# Side-chain replacements in a nanobody against a Micrococcales protein

The target is the pyridoxamine 5'-phosphate oxidase N-terminal domain-containing protein from Micrococcales.

Target sequence: MTAYEDASPASDADWTRLGAESFVSLGTFRKNGEVVSTPVWIAPDGAALVVTTERSTGKVKRLRRNARVVLQPCSRMGKVEPGAPLVKAVAVVTDTAAAERSATDALGKKYGFQFRAFLTVERFVRRLQRRPGERVILRITRRGAGDDGAD

Starting nanobody, numbered sequentially along the chain: QVQLQESGGGLVQAGGSLRLSCAASGGTSGIDLMGWFRQAPGKEREFVAASITSRGTTYYADSVRGRFTISRDNAKNTVYLEMNSLKPEDTAVYYCAALSGLFNRGIDDDMFFFWGQGTQVTVSS

Computed backbone of the complex, before any changes:
């Protein structure tokens, strides 16, 4: 049994809570079914939740093979309180300009100057490293009750 | 766990100089960059200057270029901001910032900012 199979479909309340949390633990899966969880910034964008990360991270690599994710409220350092809901979802890596703008606006609205400061510093550092530092957006949609059984 | 403590703010006349200090403590081995942001009354917090821990490479906002100098003491995990030719427009709360996870992060780590509590700089005309 994977952590995904143990997770629950999101209730409306859980989904709303996840979008409001300062940090959410995002679980992505290795080939062998092992979950790798990392704390992320997350924001609501319509019916979806959006996360920004770098293209080169392990979470992006895993999502290209397996779009299933698990989500759970956490602290900045990834600590999960007992009883926190473990929610299943699907994450798609998007690179369209419209989706990136929409997600960036949602994250900027939620996190304010911290998000803008982060982007500013990242831009300068990428220039110095001469690496193509591409940000990608994870667009996360919830799984309804019953969706996983047929899918 | 990283804690940042600013000092050196104060009141100075236009054209004067001040030197800010920021000491980092508590798990500092993962810090890749330290720098300064500022927030003037009625404005959003903006970037001022940053220094890359491993290389000493520096970067400045255009508004302070040529007047401000950032420097580091790696042994003390401390960054300094030498502010010269100060203008009333430089009046702000100056915040130290540290960024971890930029160069030595694991494949799944994300970058995180840590912030100081700020020090007031007031430049009178």
């Amino acid at each position: 049994m994977t952590a995904y199979e143990d997770a629950s479909p999101a209730s409306d309340a859980d989904w709303t809570r996840l979008g409001a949390e300062s940090f959410v633990s995002l679980g992505t899966f290795r080939k062998n079914g092992e979950v790798v969880s990392t704390p992320v910034w997350i924001a609501p964008d319509g019916a979806a939740l959006v996360v920004t990360t770098e293209r080169s991270t392990g979470k992006v690599k895993r999502l290209r093979r397996n779009a299933r994710v698990v989500l759970q409220p956490c602290s900045r350092m990834g600590k999960v309180e007992p009883g926190a809901p473990l929610v299943k979802a699907v994450a798609v890596v998007t690179d369209t300009a419209a989706a990136e703008r929409s997600a960036t606006d949602a994250l900027g609205k939620k996190y304010g100057f911290q998000f803008r400061a982060f982007l500013t510093v990242e831009r300068f550092v990428r220039r110095l490293q001469r690496r193509p530092g591409e940000r990608v957006i994870l667009r996360i949609t919830r799984r309804g009750a019953g969706d996983d059984g047929a899918d | 766990q990283v804690q940042l403590q600013e000092s050196g703010g104060g009141l100075v006349q236009a054209g004067g100089s001040l030197r800010l200090s920021c000491a980092a403590s508590g798990g500092t081995s993962g810090i890749d960059l330290m720098g300064w942001f500022r927030q003037a009354p009625g404005k959003e917090r903006e970037f001022v200057a940053a220094s890359i821990t491993s290389r000493g490479t520096t970067y400045y906002a255009d508004s302070v270029r040529g007047r401000f100098t950032i420097s580091r003491d790696n042994a003390k995990n401390t960054v300094y901001l030498e502010m010269n030719s100060l203008k009333p427009e430089d009046t702000a709360v100056y915040y130290c910032a540290a960024l971890s996870g930029l160069f030595n992060r694991g494949i799944d780590d994300d970058m995180f900012f840590f912030w100081g509590q700020g020090t007031q700089v007031t430049v009178s005309s």

Every structure and binding outcome described here comes from computational prediction, and none from measurement.

## The middle of CDR3

The first candidate carries D108Q in the binder's CDR3, and is expected to bind on par with the starting design, which serves as the baseline. Neither the aspartate nor the neutral glutamine yields a reliable placement on the target, so there are no contacts to interpret. The replacement is not kept.

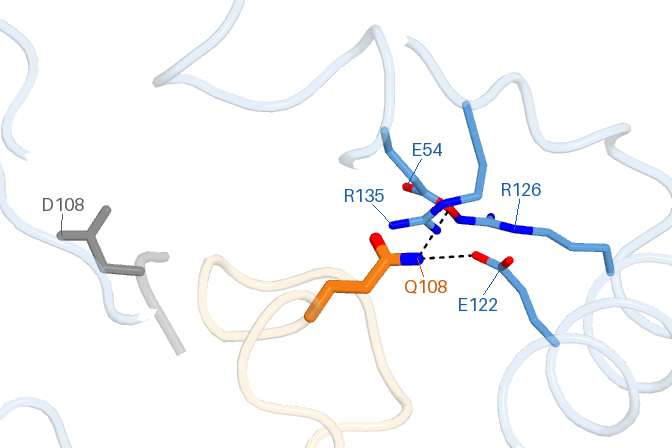
D108Q, with the old binder laid onto the new pose, showing the old side chain in gray, the new one in orange and target residues E54, E122, R126 and R135 in blue. Each close-up shows one of several predicted models, with close polar atoms joined by dashes; a bond that most other predictions lack is treated as absent in the text.

Evaluating the neighbouring replacement I107L suggests that predicted binding is essentially unchanged. It moves the branch point of a hydrophobic side chain, and the binding mode is uncertain with either isomer. The starting design remains the baseline.

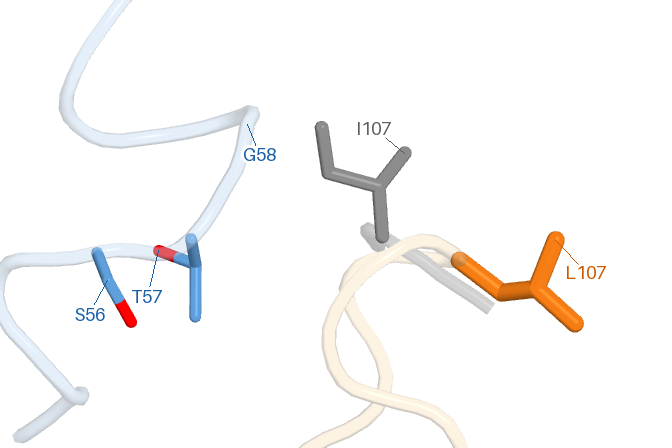
I107L with target residues S56, T57 and G58.

## Position 33 in CDR1

For the L33W candidate, predicted affinity is higher than the baseline's. The nanobody now adopts a defined pose, in which W33 rests against V121 on a target helix. The broad indole ring plausibly reaches a hydrophobic surface that leucine covers poorly. L33W is carried forward as the new baseline.

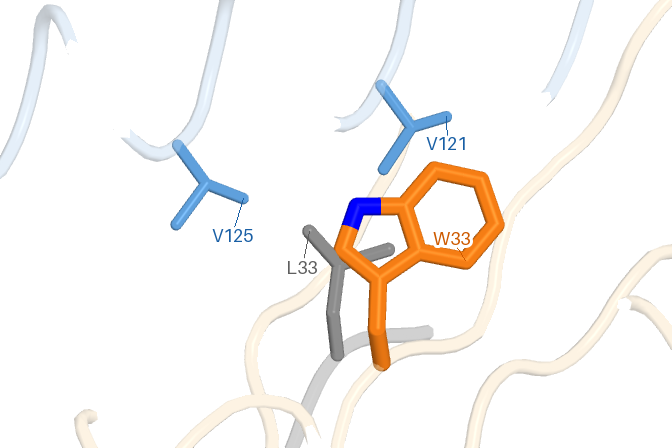
L33W with target residues V121 and V125.

With W33F, modelled binding deteriorates. The tryptophan's contact with target V121 gives way to a complex that cannot be placed with confidence. Aromatic character alone therefore seems insufficient, and the size or shape of the indole probably matters. W33 stays.

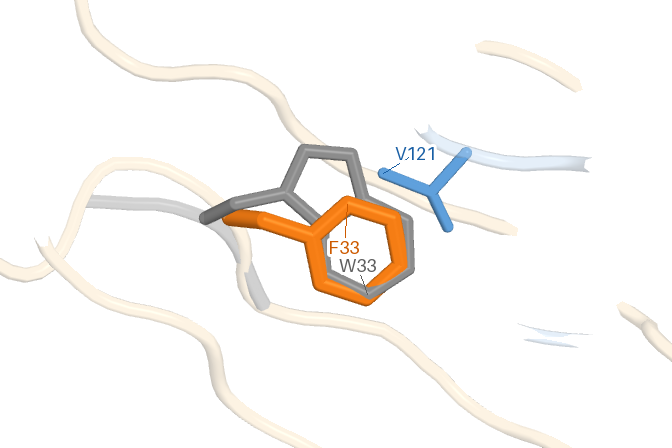
W33F with target residue V121.

## CDR3 at the helical face and the basic patch

Binding by the candidate with F113W in CDR3 is predicted to trail that of the baseline. Binder F113 lies against A117, F118 and V121 of the target helix, while its backbone forms a hydrogen bond to target R76. With tryptophan no dependable pose emerges, perhaps because the larger ring does not fit this site, and the replacement is dropped.

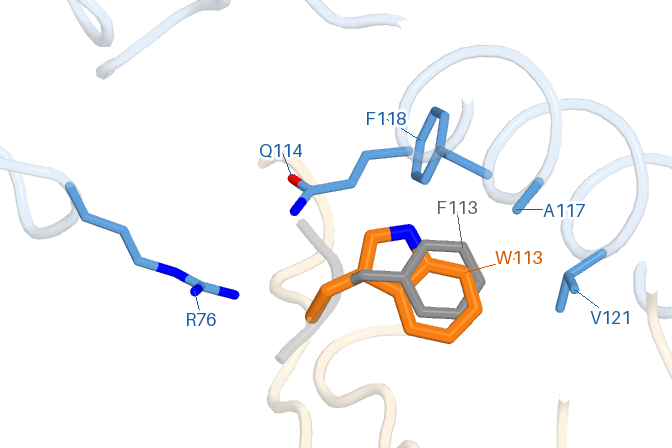
Binder F113W with target residues R76, Q114, A117, F118 and V121.

The D108L candidate is expected to bind about as well as the baseline. Binder D108 touches target T38 and G58, makes hydrogen bonds with G58 and K59, and forms a salt bridge with R62. Leucine instead meets target F118 and E122 in a shifted pose, and binder D109 gains a salt bridge with target K59. These new contacts may offset the lost ones. The baseline is unchanged.

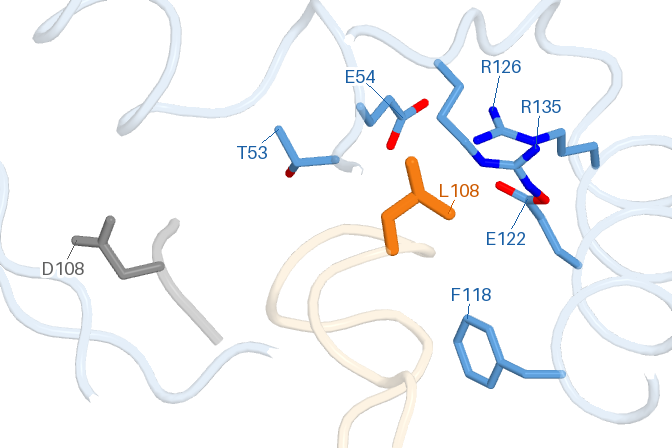
D108L, with the old binder laid onto the new pose, near target residues T53, E54, F118, E122, R126 and R135.

Evaluating D108Q, now in the presence of W33, again suggests little change in predicted binding. The pose moves, glutamine keeps no stable contact in place of the aspartate's network, and binder D110 loses its salt bridge with target K59. The contacts do not explain why these losses cost so little. D108 is retained.

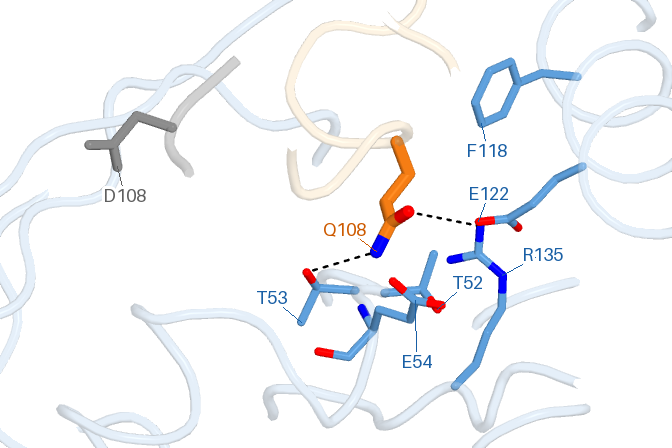
D108Q, with the old binder laid onto the new pose, near target residues T53, E54, F118, E122 and R135.

For the binder replacement F113Y, expected affinity is lower than the baseline's. Tyrosine adds only a hydroxyl to the ring that sits on target A117, F118 and V121, yet the pose becomes uncertain. The extra length, or the cost of burying a polar group, may be responsible. The candidate is set aside.

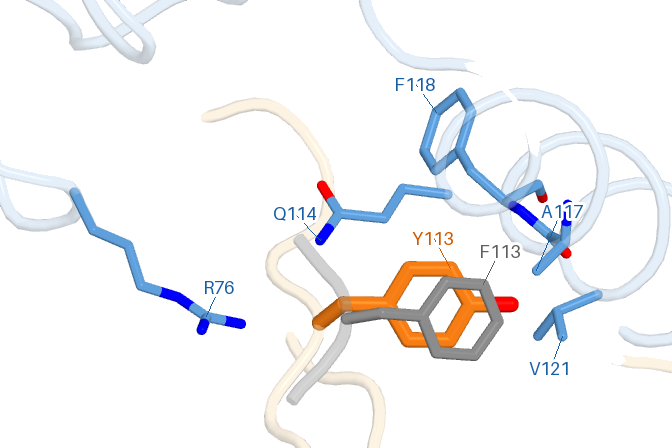
Binder F113Y with target residues R76, Q114, A117, F118 and V121.

With I107E, predicted binding holds steady. Binder I107 touches target G58 and shares a backbone-to-backbone hydrogen bond with it. Glutamate keeps the contact without that bond, and binder D108 no longer reaches target T38. Tolerance of so different a side chain implies that hydrophobicity matters little here, but the baseline keeps I107.

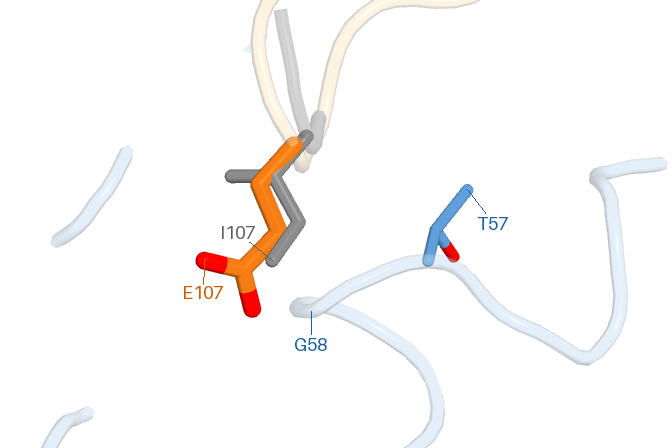
I107E with target residues T57 and G58.

Binding by the nanobody carrying F113K is predicted to fall far behind that of the baseline. Lysine brings a charge to a position that faces the nonpolar target residues A117, F118 and V121, and no reliable pose remains. Stripping water from an amine without an acidic partner is costly, which probably contributes to the large loss. The replacement is discarded.

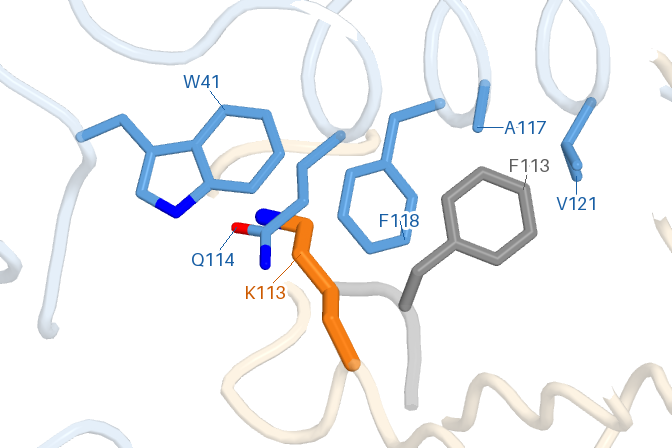
Binder F113K with target residues W41, Q114, A117, F118 and V121.

The F113L candidate is predicted to bind far more strongly than the baseline. Leucine keeps the packing against target A117, F118 and V121, although the backbone hydrogen bond to R76 disappears. Elsewhere, binder W33 extends to target V125, and in CDR2, S54 gains a hydrogen bond to target Q129 and R55 to the backbone of target L128. Binder F37, T57 and L102 lose their contacts with target A117, L128 and V125, respectively. A smaller hydrophobic residue may let the nanobody settle more favourably along the helix. F113L joins L33W in the baseline.

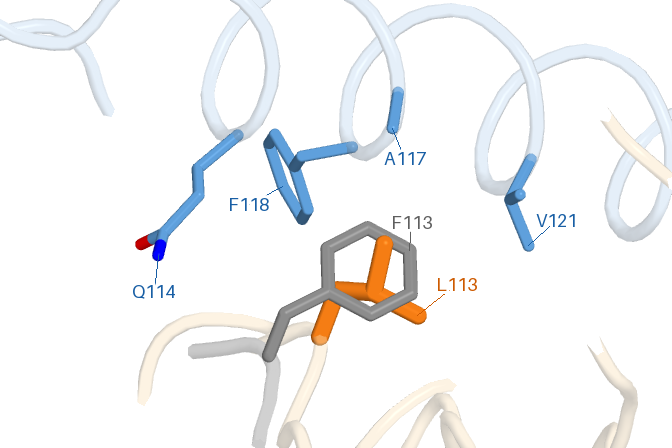
Binder F113L with target residues Q114, A117, F118 and V121.

For the D109H candidate, computed affinity is lower than that of this new baseline. Binder D109 only grazes target T57, and histidine finds no lasting partner, so direct contacts explain little. Binder F103 gains packing against target V125 and R126, and the L113 backbone bonds to target R76. However, binder L102 leaves target Q129 and R131, and I107 loses its backbone bond with target G58. The cost may arise from loop rearrangement or the missing negative charge. D109 stays.

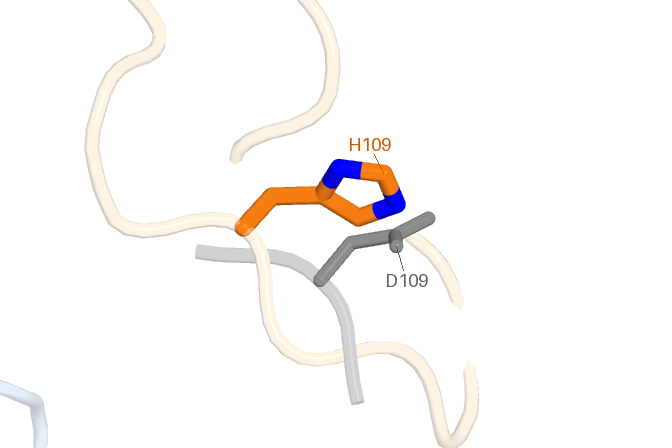
D109H, with no target residue near enough to be drawn.

## Binder positions facing target V121

With L113I, modelled binding deteriorates sharply. Where leucine fits against target A117, F118 and V121, its isomer gives no trustworthy pose. Since size and hydrophobicity are nearly identical, shape is the likely cause: isoleucine branches next to the backbone, which may crowd the site or strain the loop. L113 is kept.

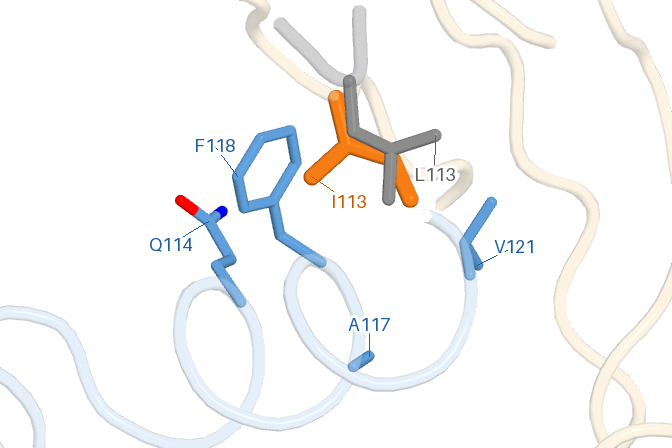
L113I with target residues Q114, A117, F118 and V121.

Binding by the W33L candidate, which restores the original CDR1 residue, is expected to trail the baseline by a wide margin. Tryptophan covers target V121 and V125, whereas leucine only brushes V125 in a shifted pose. Binder F37 moves from target F113 to V121, and binder F47 and L102 pick up target F124 and V125. Binder Q1 loses target M77, and S54 loses its hydrogen bond to target Q129. The benefit of L113 apparently cannot make up for the missing indole, so W33 remains.

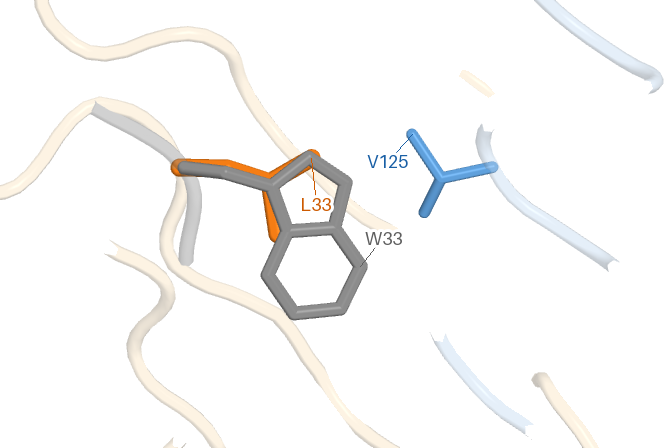
W33L, with the old binder laid onto the new pose, near target residue V125.

## The acidic stretch of CDR3 and the CDR1 contact

The D108A candidate is predicted to bind more weakly than the baseline. Here D108 forms a salt bridge with target R62 and a backbone hydrogen bond to target K59, while alanine holds no steady contact. Binder D109 picks up target T38 and a salt bridge with K59, but binder S54 loses target Q129, and L102 loses target R126 and Q129. Because leucine and glutamine are tolerated in an earlier baseline, charge alone is an incomplete explanation. Side-chain size may matter, or the present pose may depend more on the aspartate, which is retained.

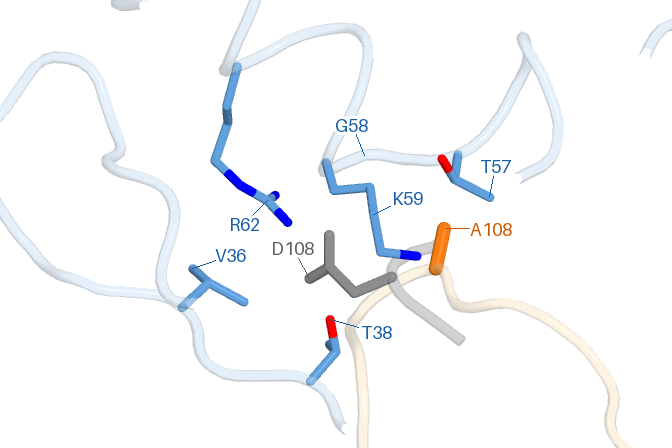
D108A with target residues V36, T38, T57, G58, K59 and R62.

For the W33N candidate, predicted affinity is far lower than the baseline's. A small polar amide replaces the ring that spans target V121 and V125, and the nanobody no longer has a well-defined placement. Together with the leucine and phenylalanine results, this points to a need for a broad hydrophobic surface. The baseline keeps tryptophan.

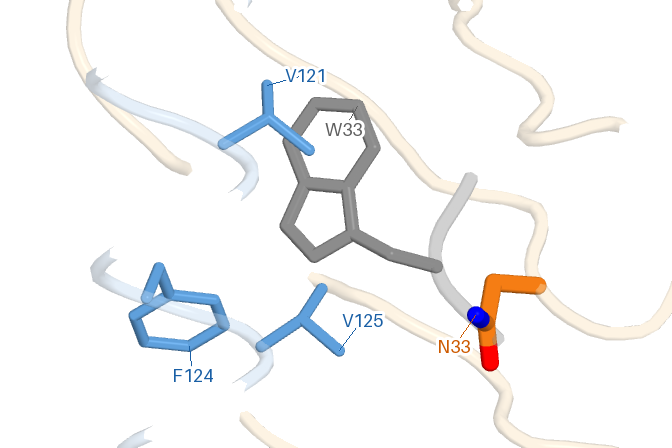
W33N with target residues V121, F124 and V125.

With M111P in CDR3, modelled binding improves over the baseline. Methionine contacts target F118 and E122, and proline retains only F118. Binder L102 moves from target Q129 and R131 to E122 and V125, binder F103 gains target V125, and L113 lets go of target V121. Proline restricts the backbone, so the gain may reflect a loop held in a shape that suits the helix. M111P is carried forward.

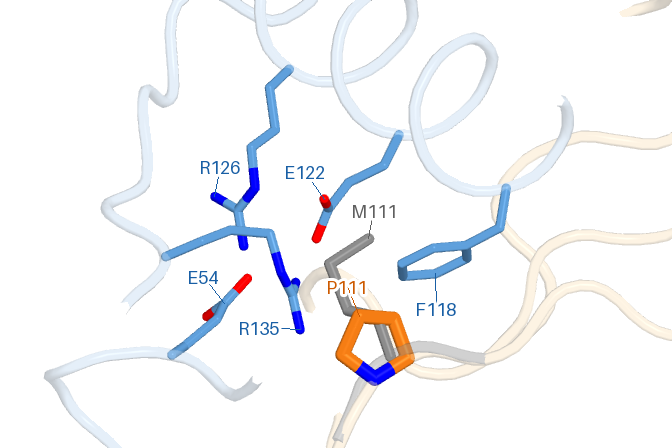
M111P with target residues E54, F118, E122, R126 and R135.

Binding by the D110P candidate is predicted to fall well short of the baseline, a large loss. Binder D110 forms a hydrogen bond to target T53 and a salt bridge with K59, whereas proline merely rests against target P39. Binder I52 gains contact with target Q129, but L99 loses target V125, and I107 loses its backbone bond with target G58. Removing the carboxylate and constraining the backbone could both contribute, and this candidate cannot separate them. It is not adopted.

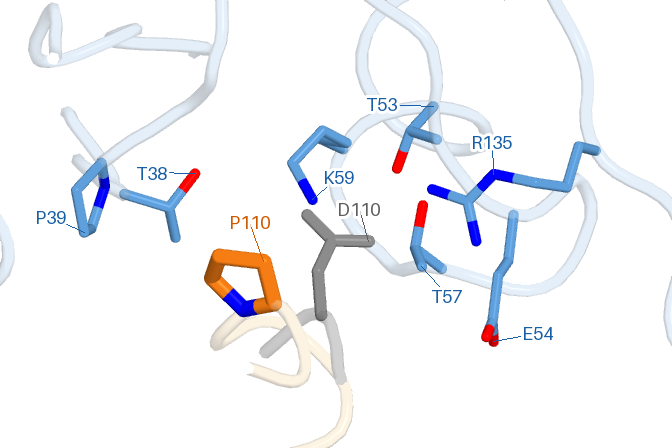
D110P with target residues T38, P39, T53, E54, T57, K59 and R135.

## The interface as a whole

The best design combines L33W, M111P and F113L. It is predicted to bind far better than the starting nanobody, and its interface is modelled with confidence.

Final sequence: QVQLQESGGGLVQAGGSLRLSCAASGGTSGIDWMGWFRQAPGKEREFVAASITSRGTTYYADSVRGRFTISRDNAKNTVYLEMNSLKPEDTAVYYCAALSGLFNRGIDDDPFLFWGQGTQVTVSS

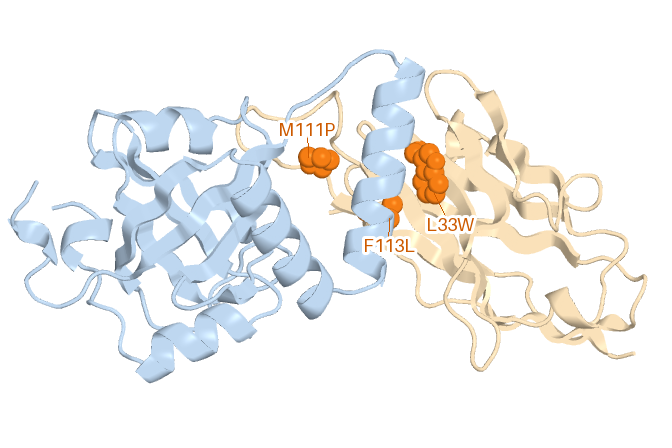
The final complex, with the target in pale blue, the binder in pale orange and the side chains that differ from the start as orange spheres.

The predictions favour a binder that covers the target's hydrophobic helical face, from F113 to L128. Binder position 33 does best with tryptophan, lying across target V121 and V125. Position 113 favours leucine against target A117 and F118, with phenylalanine a distant second, and position 111 favours proline over methionine beside target F118. Binder I52, Y59, L99, L102 and F103, along with framework residues F37, R45 and W115, extend this coverage, while F112 meets target F23, W41 and R76. No replacement tests these supporting positions.

Beside the helix, the modelled interface pairs acidic binder residues with a basic patch: D110 with target K59 and nearby T53, and D108 with target R62. The predictions favour keeping aspartate at positions 108 to 110, although position 108 tolerates leucine and glutamine in an earlier baseline, and position 107 appears permissive.

The replacements to avoid, by the same predictions, are smaller or polar residues at binder position 33, and larger, polar, charged or β-branched residues at 113. Alanine at 108 and histidine at 109 are also disfavoured, as is proline at 110, despite its benefit at the adjacent position.